# Pairing a minibinder with a PilZ domain strand

An exposed β-strand poses a chemical problem: its backbone offers hydrogen bonds, but a partner must also accommodate the charged, polar and aromatic side chains along it. Here the target is a PilZ domain-containing protein from Candidatus Manganitrophaceae, and the binder has 70 residues.

Target sequence: MQEERREDQRSTFHLRTEVLPREGKTQINLLRANIGFGGIGGFTRDEVEGLGLTDIRVYFSQRSGELKSETVSGKIVWEKQDGNFRALGISFSALTHKEHPLLISYLQYADQFD

Starting binder: MIIIDIYFNGNEVLLLVELENGLWLSVDYDDEDLDDEDDEKIKKRAIKEVKKALKKHGLDDFSSSEVSIH

This is the structural model for those sequences.
Amino acid sequence: MQEERREDQRSTFHLRTEVLPREGKTQINLLRANIGFGGIGGFTRDEVEGLGLTDIRVYFSQRSGELKSETVSGKIVWEKQDGNFRALGISFSALTHKEHPLLISYLQYADQFD
Amino acid sequence: MIIIDIYFNGNEVLLLVELENGLWLSVDYDDEDLDDEDDEKIKKRAIKEVKKALKKHGLDDFSSSEVSIH
Repeated sequence: MQEERREDQRSTFHLRTEVLPREGKTQINLLRANIGFGGIGGFTRDEVEGLGLTDIRVYFSQRSGELKSETVSGKIVWEKQDGNFRALGISFSALTHKEHPLLISYLQYADQFD
Repeated sequence: MIIIDIYFNGNEVLLLVELENGLWLSVDYDDEDLDDEDDEKIKKRAIKEVKKALKKHGLDDFSSSEVSIH
């Protein structure tokens, strides 16, 4: 019954991620973000106003229910239309334990399951 | 209360779900009859699919939701 597999849903957890391009460009909210050590692949319905330097804000849930965020510098390196979505790729600048402890911990944890 | 935002790409439906703990869950599925469904039918299925996804991940159900089509 091929219909059952074709109609099955897919679901995954991800971190809330905001892309904050420089030079007054509009914030891009990612609907889905795959975050790795080299950067992020994701999708948006927002306008992407070109490639280039960006800040990226990533949110982390704490056990207390508090959200914390970390901002990392990076670069939008590609984008393409994917139907009604725009897919984009972002590379990170250097991550440091001083400035990005939560993101580094997340990436080290996620790497254990690859 | 959870928040469900509904997006479309052809016959594919993407749900972006903000959970009460601030974590985000994305859910996607195909709906072959999407063009023939009204908004209320689309929203009802979205709630059903979110409940199904939560059960798959061993999470508790929700009692209330805010659902928006985009």

All structures and outcomes here are computed, not measured.

Initially, the binder's third strand pairs with target R10, T12 and H14. Its first strand meets target L31, R45 and D82 through F85, while its helix lies by target Q9, S11 and F13. Residues belong to the binder unless labelled as the target's. Each design is compared with its parent, the best design so far.

## Design 1

Problem: L16 touches target L31, S26 hydrogen-bonds to target R32, and H57 meets target S11 and F13. What do L16E, S26E and H57Y do together?

Solution: They are expected to reduce affinity. E26 forms a salt bridge with target R32 and E16 hydrogen-bonds to target H14, but Y57 and L25 lose hold of target S11. That loss may outweigh the gains.

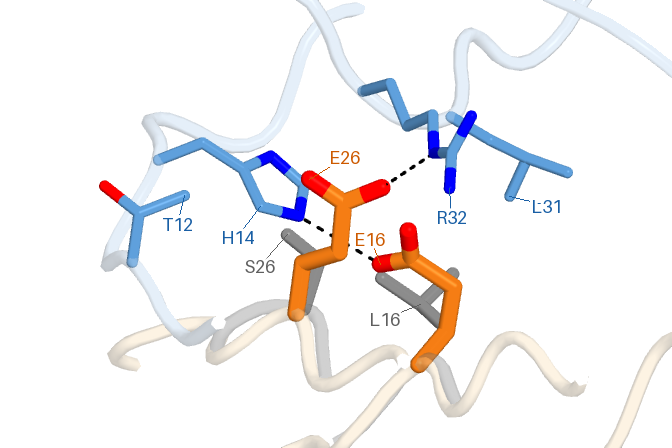
S26E and L16E near target T12, H14, L31 and R32, with old side chains gray, new ones orange and target residues blue. Here and below, any dashes link polar atoms that lie close in one sampled model; a bond that most other predictions lack is treated as absent in the text.

## Design 2

Problem: Y7 rests against target L31, R45 and F85, D30 has no steady partner, and A53 grazes target Q9 and S11. How do Y7M, D30S and A53K fare?

Solution: The set is predicted to be strongly deleterious, yielding no reliable complex. Losing the aromatic ring or crowding the helix face with lysine could be responsible.

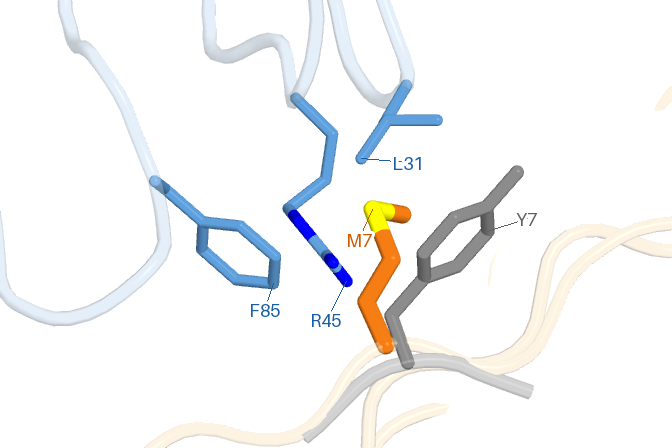
Y7M overlaid on the parent's pose, with target L31, R45 and F85.

## Design 3

Problem: W24 lies against target H14 and R16, and K52 against target Q9. What follows from W24Q and K52D?

Solution: The pair is predicted to weaken binding. Q24 keeps the backbone pairing but not the side-chain packing, and D52 hardly reaches target Q9. Lost packing is a plausible cause, though first-strand contacts also slip.

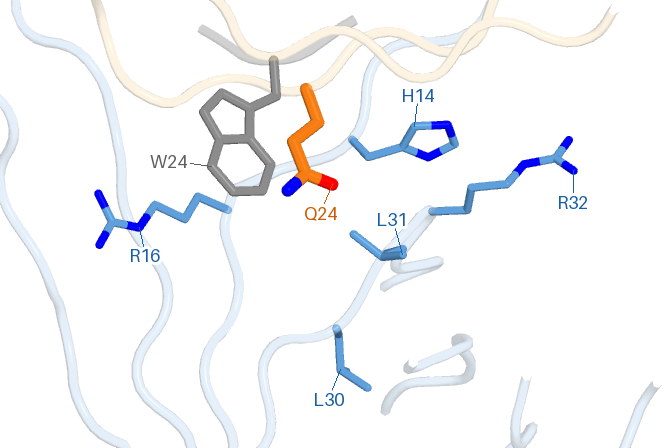
W24Q beside target H14 and R16.

## Design 4

Problem: W24 and S26 pair with target H14 and T12, while D35 has no steady contact. What about W24L, S26A and D35S?

Solution: Together they are expected to hurt badly. No dependable binding arrangement emerges, so contacts cannot identify the cause.

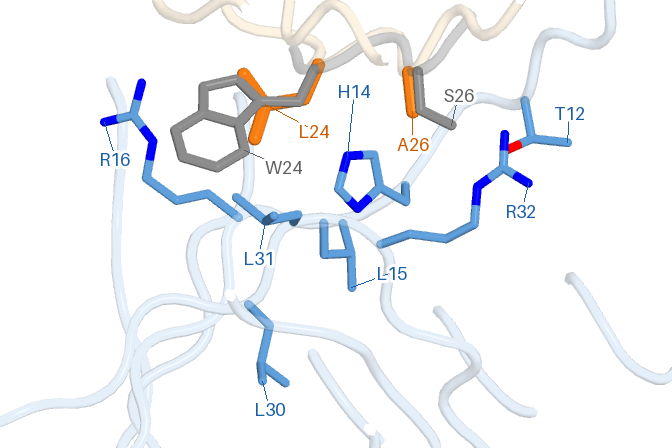
W24L and S26A with target T12, H14, R16 and R32.

## Design 5

Problem: N9 hydrogen-bonds to the backbone of target D82 and N84 and touches target G83 and F85. What happens with N9D?

Solution: This mutation is predicted to be deleterious. D9 only skims those residues. Aspartate has asparagine's shape but lacks its hydrogen-bond donor, and probably also dislikes the nearby negative charge of target D82.

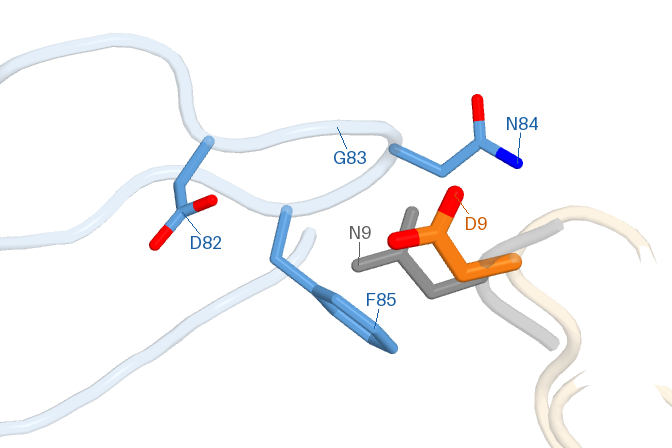
N9D beside target D82, G83, N84 and F85.

## Design 6

Problem: L16 touches target L31, L23 touches target F13, and W24 covers target H14 and R16. How do L16Q, L23Q and W24L compare?

Solution: They are expected to enhance affinity, and this becomes the parent. All retain their packing, Q16 adds a hydrogen bond to the backbone of target L31, and E18 gains a salt bridge with target R16. These polar additions may explain the gain. W24L also appears in design 4, so its company evidently matters.

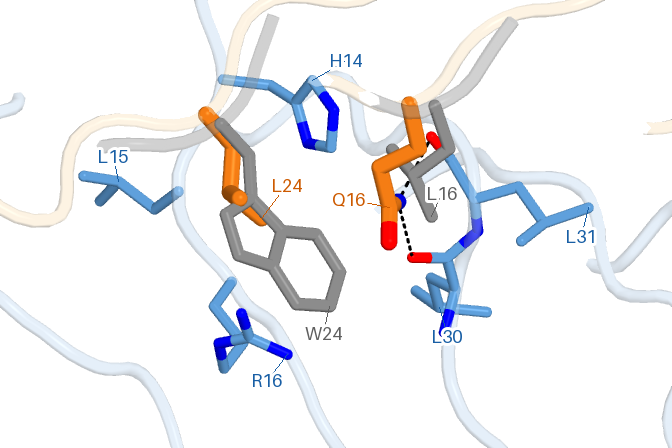
W24L and L16Q near target H14, R16 and L31.

## Design 7

Problem: N9 bonds to the backbone of target D82 and N84, and D28 forms salt bridges with target R10 and R32. What do N9L and D28Y bring?

Solution: Binding is predicted to weaken sharply. L9 makes no hydrogen bonds, and F8 loses its backbone bond to target N84. Y28 still meets both arginines, but without a charge. Either loss of polar complementarity could matter.

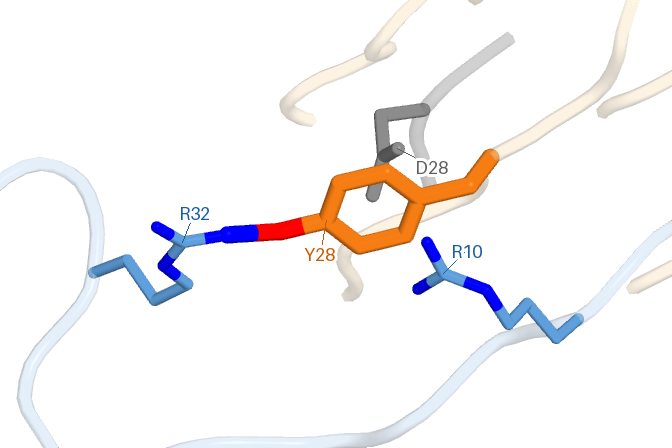
D28Y with target R10 and R32.

## Design 8

Problem: L25 sits against target S11, T12 and F13, while G10 brushes target N84 and K56 brushes target Q9. What comes of G10Y, L25K and K56F?

Solution: A large reduction in affinity is expected, and the complex cannot be placed with confidence. Putting a charge at the closely packed position 25 is one suspect; replacing a flexible loop glycine is another.

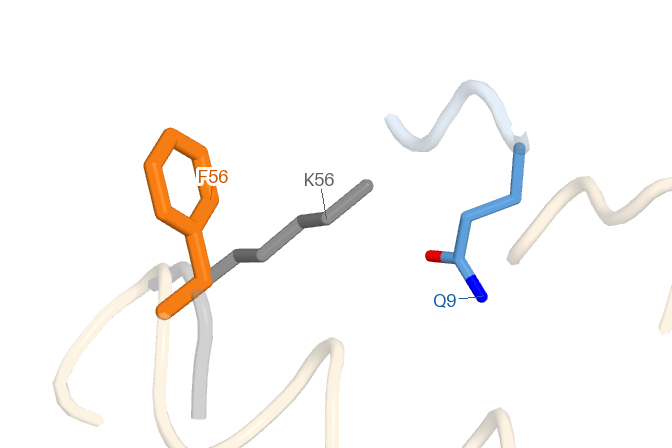
K56F overlaid on the parent's pose, near target Q9.

## Design 9

Problem: N9 bonds to the backbone of target D82 and N84, and Q23 touches target F13. What is the effect of N9P and Q23V?

Solution: The pair is predicted to be highly deleterious. V23 still touches target F13 and P9 touches target F85, but the hydrogen bonds from positions 8 and 9 vanish. Proline cannot donate one and may distort the strand.

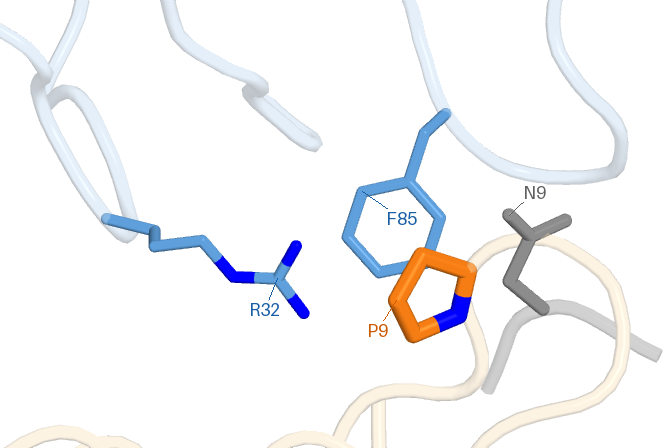
N9P near target R32 and F85, with the parent overlaid on the new pose.

## Design 10

Problem: G22 scarcely contacts target S61 and L67. What does G22H do?

Solution: It is predicted to strengthen binding and is carried forward. H22 lies against target L67, so the ring probably supplies packing that glycine cannot.

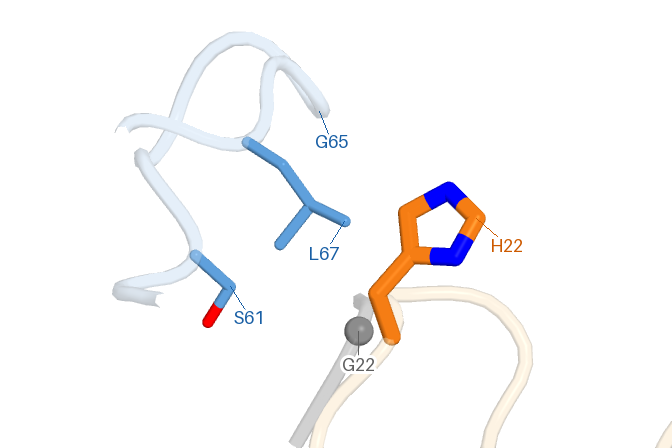
G22H beside target S61, G65 and L67.

## Design 11

Problem: With H22 resting on target L67, how does H22M fare?

Solution: It is expected to hurt severely, leaving no credible model of the complex. Histidine's flat, polar ring may fit better than a flexible chain, but this does not explain why glycine is tolerated.

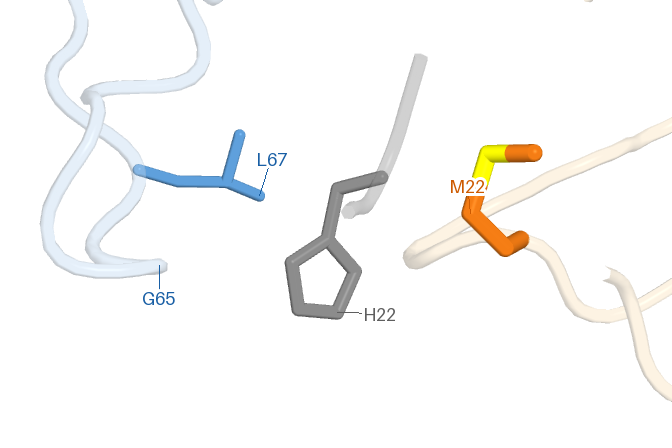
H22M overlaid on the parent's pose, with target G65 and L67.

## Design 12

Problem: D28 forms a salt bridge with target R32, and A53 lies just off target Q9 and S11. What results from D28E and A53L?

Solution: They are expected to reduce affinity greatly. E28 bridges to target R10 and R32, and L53 reaches target S11. However, L19 and Q23 leave target F13, and L25 leaves target S11. The larger side chains may displace neighbouring contacts.

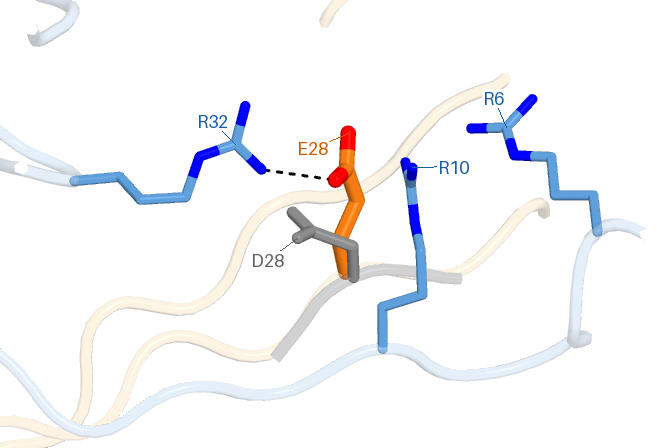
D28E among target R6, R10 and R32.

## Design 13

Problem: F8 bonds through its backbone to target N84, while S26 pairs with target T12 and now hydrogen-bonds to target H14. What do F8M and S26A change?

Solution: They are predicted to be neutral, and the parent stays. Both backbone interactions survive, suggesting that these matter more than the serine hydroxyl.

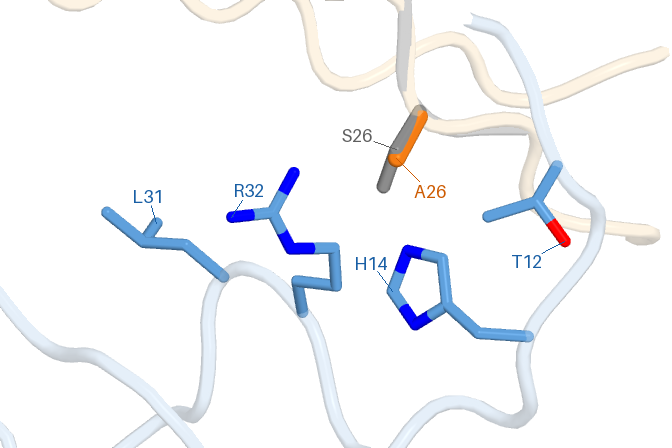
S26A with target T12, H14, L31 and R32.

## Design 14

Problem: S26 bonds to target T12 and H14, and H70 grazes target R45. How do S26Y and H70Q perform?

Solution: The pair is predicted to be beneficial and becomes the parent. Y26 keeps the strand pairing, nestles against target H14, L31 and R32, and hydrogen-bonds to the backbone of target R32. Q70 remains peripheral, so tyrosine is the likelier contributor, although it is not introduced alone.

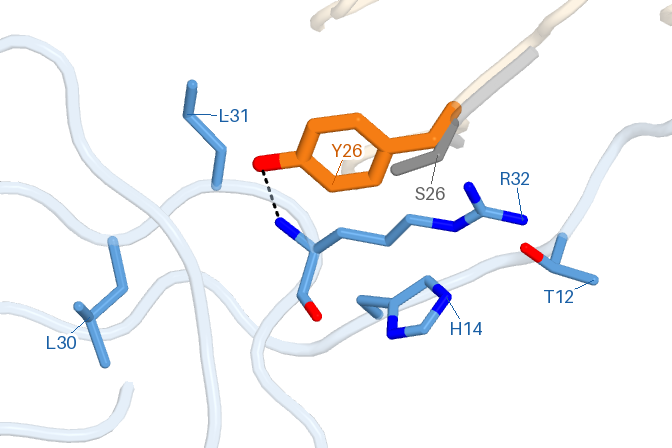
S26Y among target T12, H14, L31 and R32.

## Design 15

Problem: Q23 touches target F13, K52 touches target Q9, and A53 skims target Q9 and S11. What about Q23S, K52R and A53E?

Solution: Affinity is expected to stay much the same, so the parent is kept. S23 still meets target F13, and E53 hydrogen-bonds to target S11. R52 has no steady partner, and E49 and H57 shed some contacts. Gains and losses may cancel.

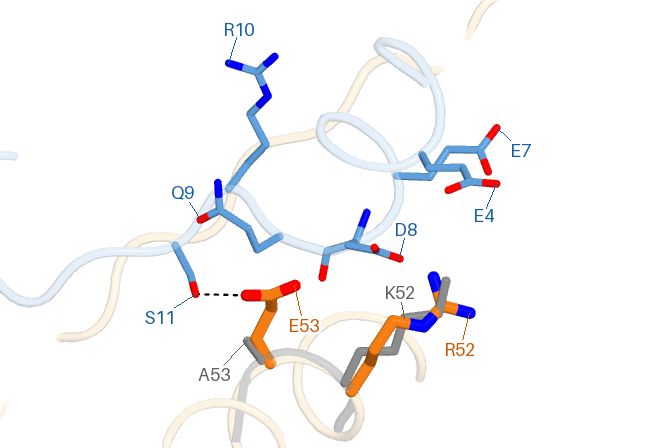
A53E and K52R near target Q9, R10 and S11.

## Design 16

Problem: Y26 engages target T12, H14, L31 and R32. What does Y26M do?

Solution: The mutation is predicted to weaken binding. M26 retains the strand pairing and touches target H14 and L31, but loses target R32. Tyrosine's ring and hydroxyl therefore seem to offer more than hydrophobic bulk.

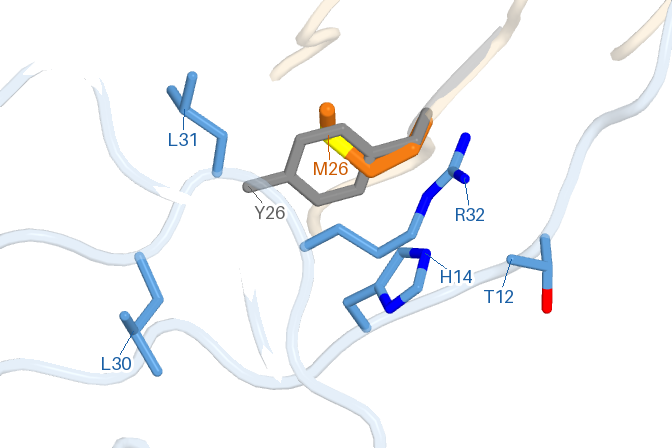
Y26M with target T12, H14, L31 and R32.

## Design 17

Problem: L14 brushes target R32 and F85, L19 touches target F13, and L24 meets target H14 and R16. What follows from L14I, L19S and L24Y?

Solution: The combination is expected to hurt considerably. I14 reaches target F85 and Y24 keeps leucine's contacts, but S19 and Q23 leave target F13 and bond to target R16 instead. Uncovering that aromatic ring is a likely cost.

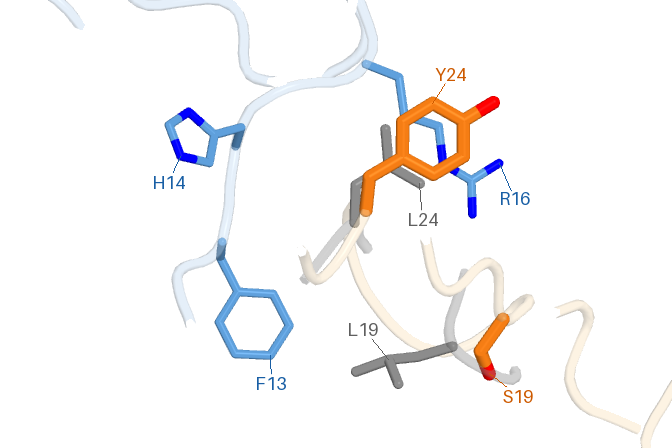
L24Y and L19S near target F13, H14 and R16.

## Design 18

Problem: E49 hydrogen-bonds to target Q9, and A53 lightly contacts target Q9 and S11. How do E49D and A53V fare?

Solution: They are expected to reduce affinity. D49 loses its hydrogen bonds, V53 adds no firm contact, and K56 and H57 loosen their grip. Aspartate may be too short, or branched valine may shift the helix.

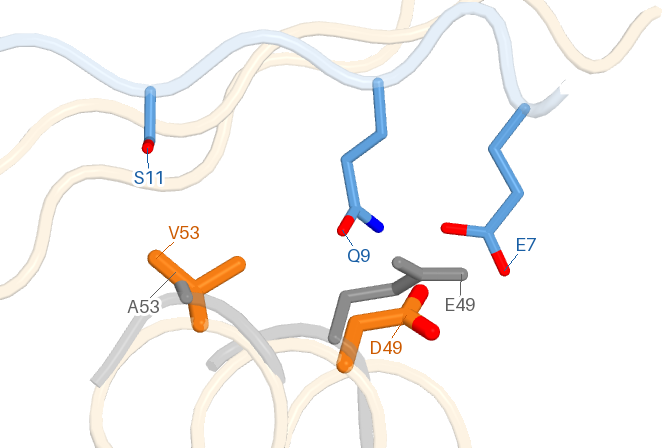
E49D and A53V near target E7, Q9 and S11.

## The resulting binder

Design 14 is the overall best, carrying L16Q, G22H, L23Q, W24L, S26Y and H70Q. It is predicted to bind far better than the start, with a confidently modelled interface.

Final binder: MIIIDIYFNGNEVLLQVELENHQLLYVDYDDEDLDDEDDEKIKKRAIKEVKKALKKHGLDDFSSSEVSIQ

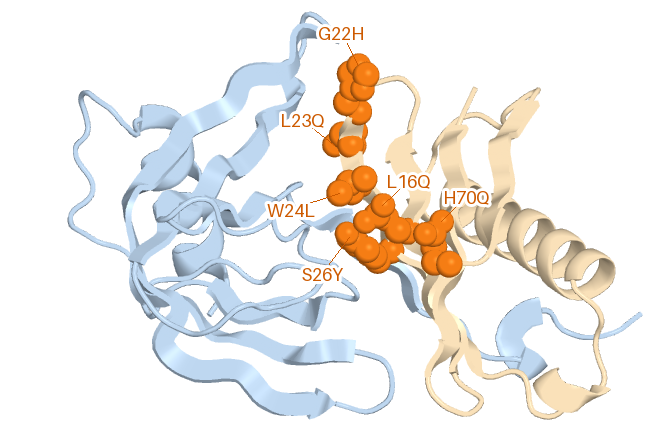
The final complex, with the target pale blue, the binder pale orange and mutated side chains as orange spheres.

## What this target wants

The predictions favor backbone pairing from binder positions 24, 26 and 28 to target H14, T12 and R10. Along that strand they favor histidine at 22 against target L67 and tyrosine at 26 against target H14, L31 and R32. Asparagine is preferred at 9, where it bonds to the backbone of target N84. Single mutations support all three choices, arguing against methionine at 22 or 26 and aspartate at 9.

Evidence from combined mutations is less direct. It favors keeping aromatic Y7 against target L31, R45 and F85, hydrophobic L19 and L25 around target F13, and acidic D28 near target R32. Leucine suits position 24 when accompanied by glutamines at 16 and 23. On the helix, E49 and H57 supply hydrogen bonds to target Q9 and S11.

The predictions discourage stripping packing from target F13, placing lysine at 25, or adding hydrophobic bulk at 53. An extra salt bridge is not enough when the surrounding contacts give way.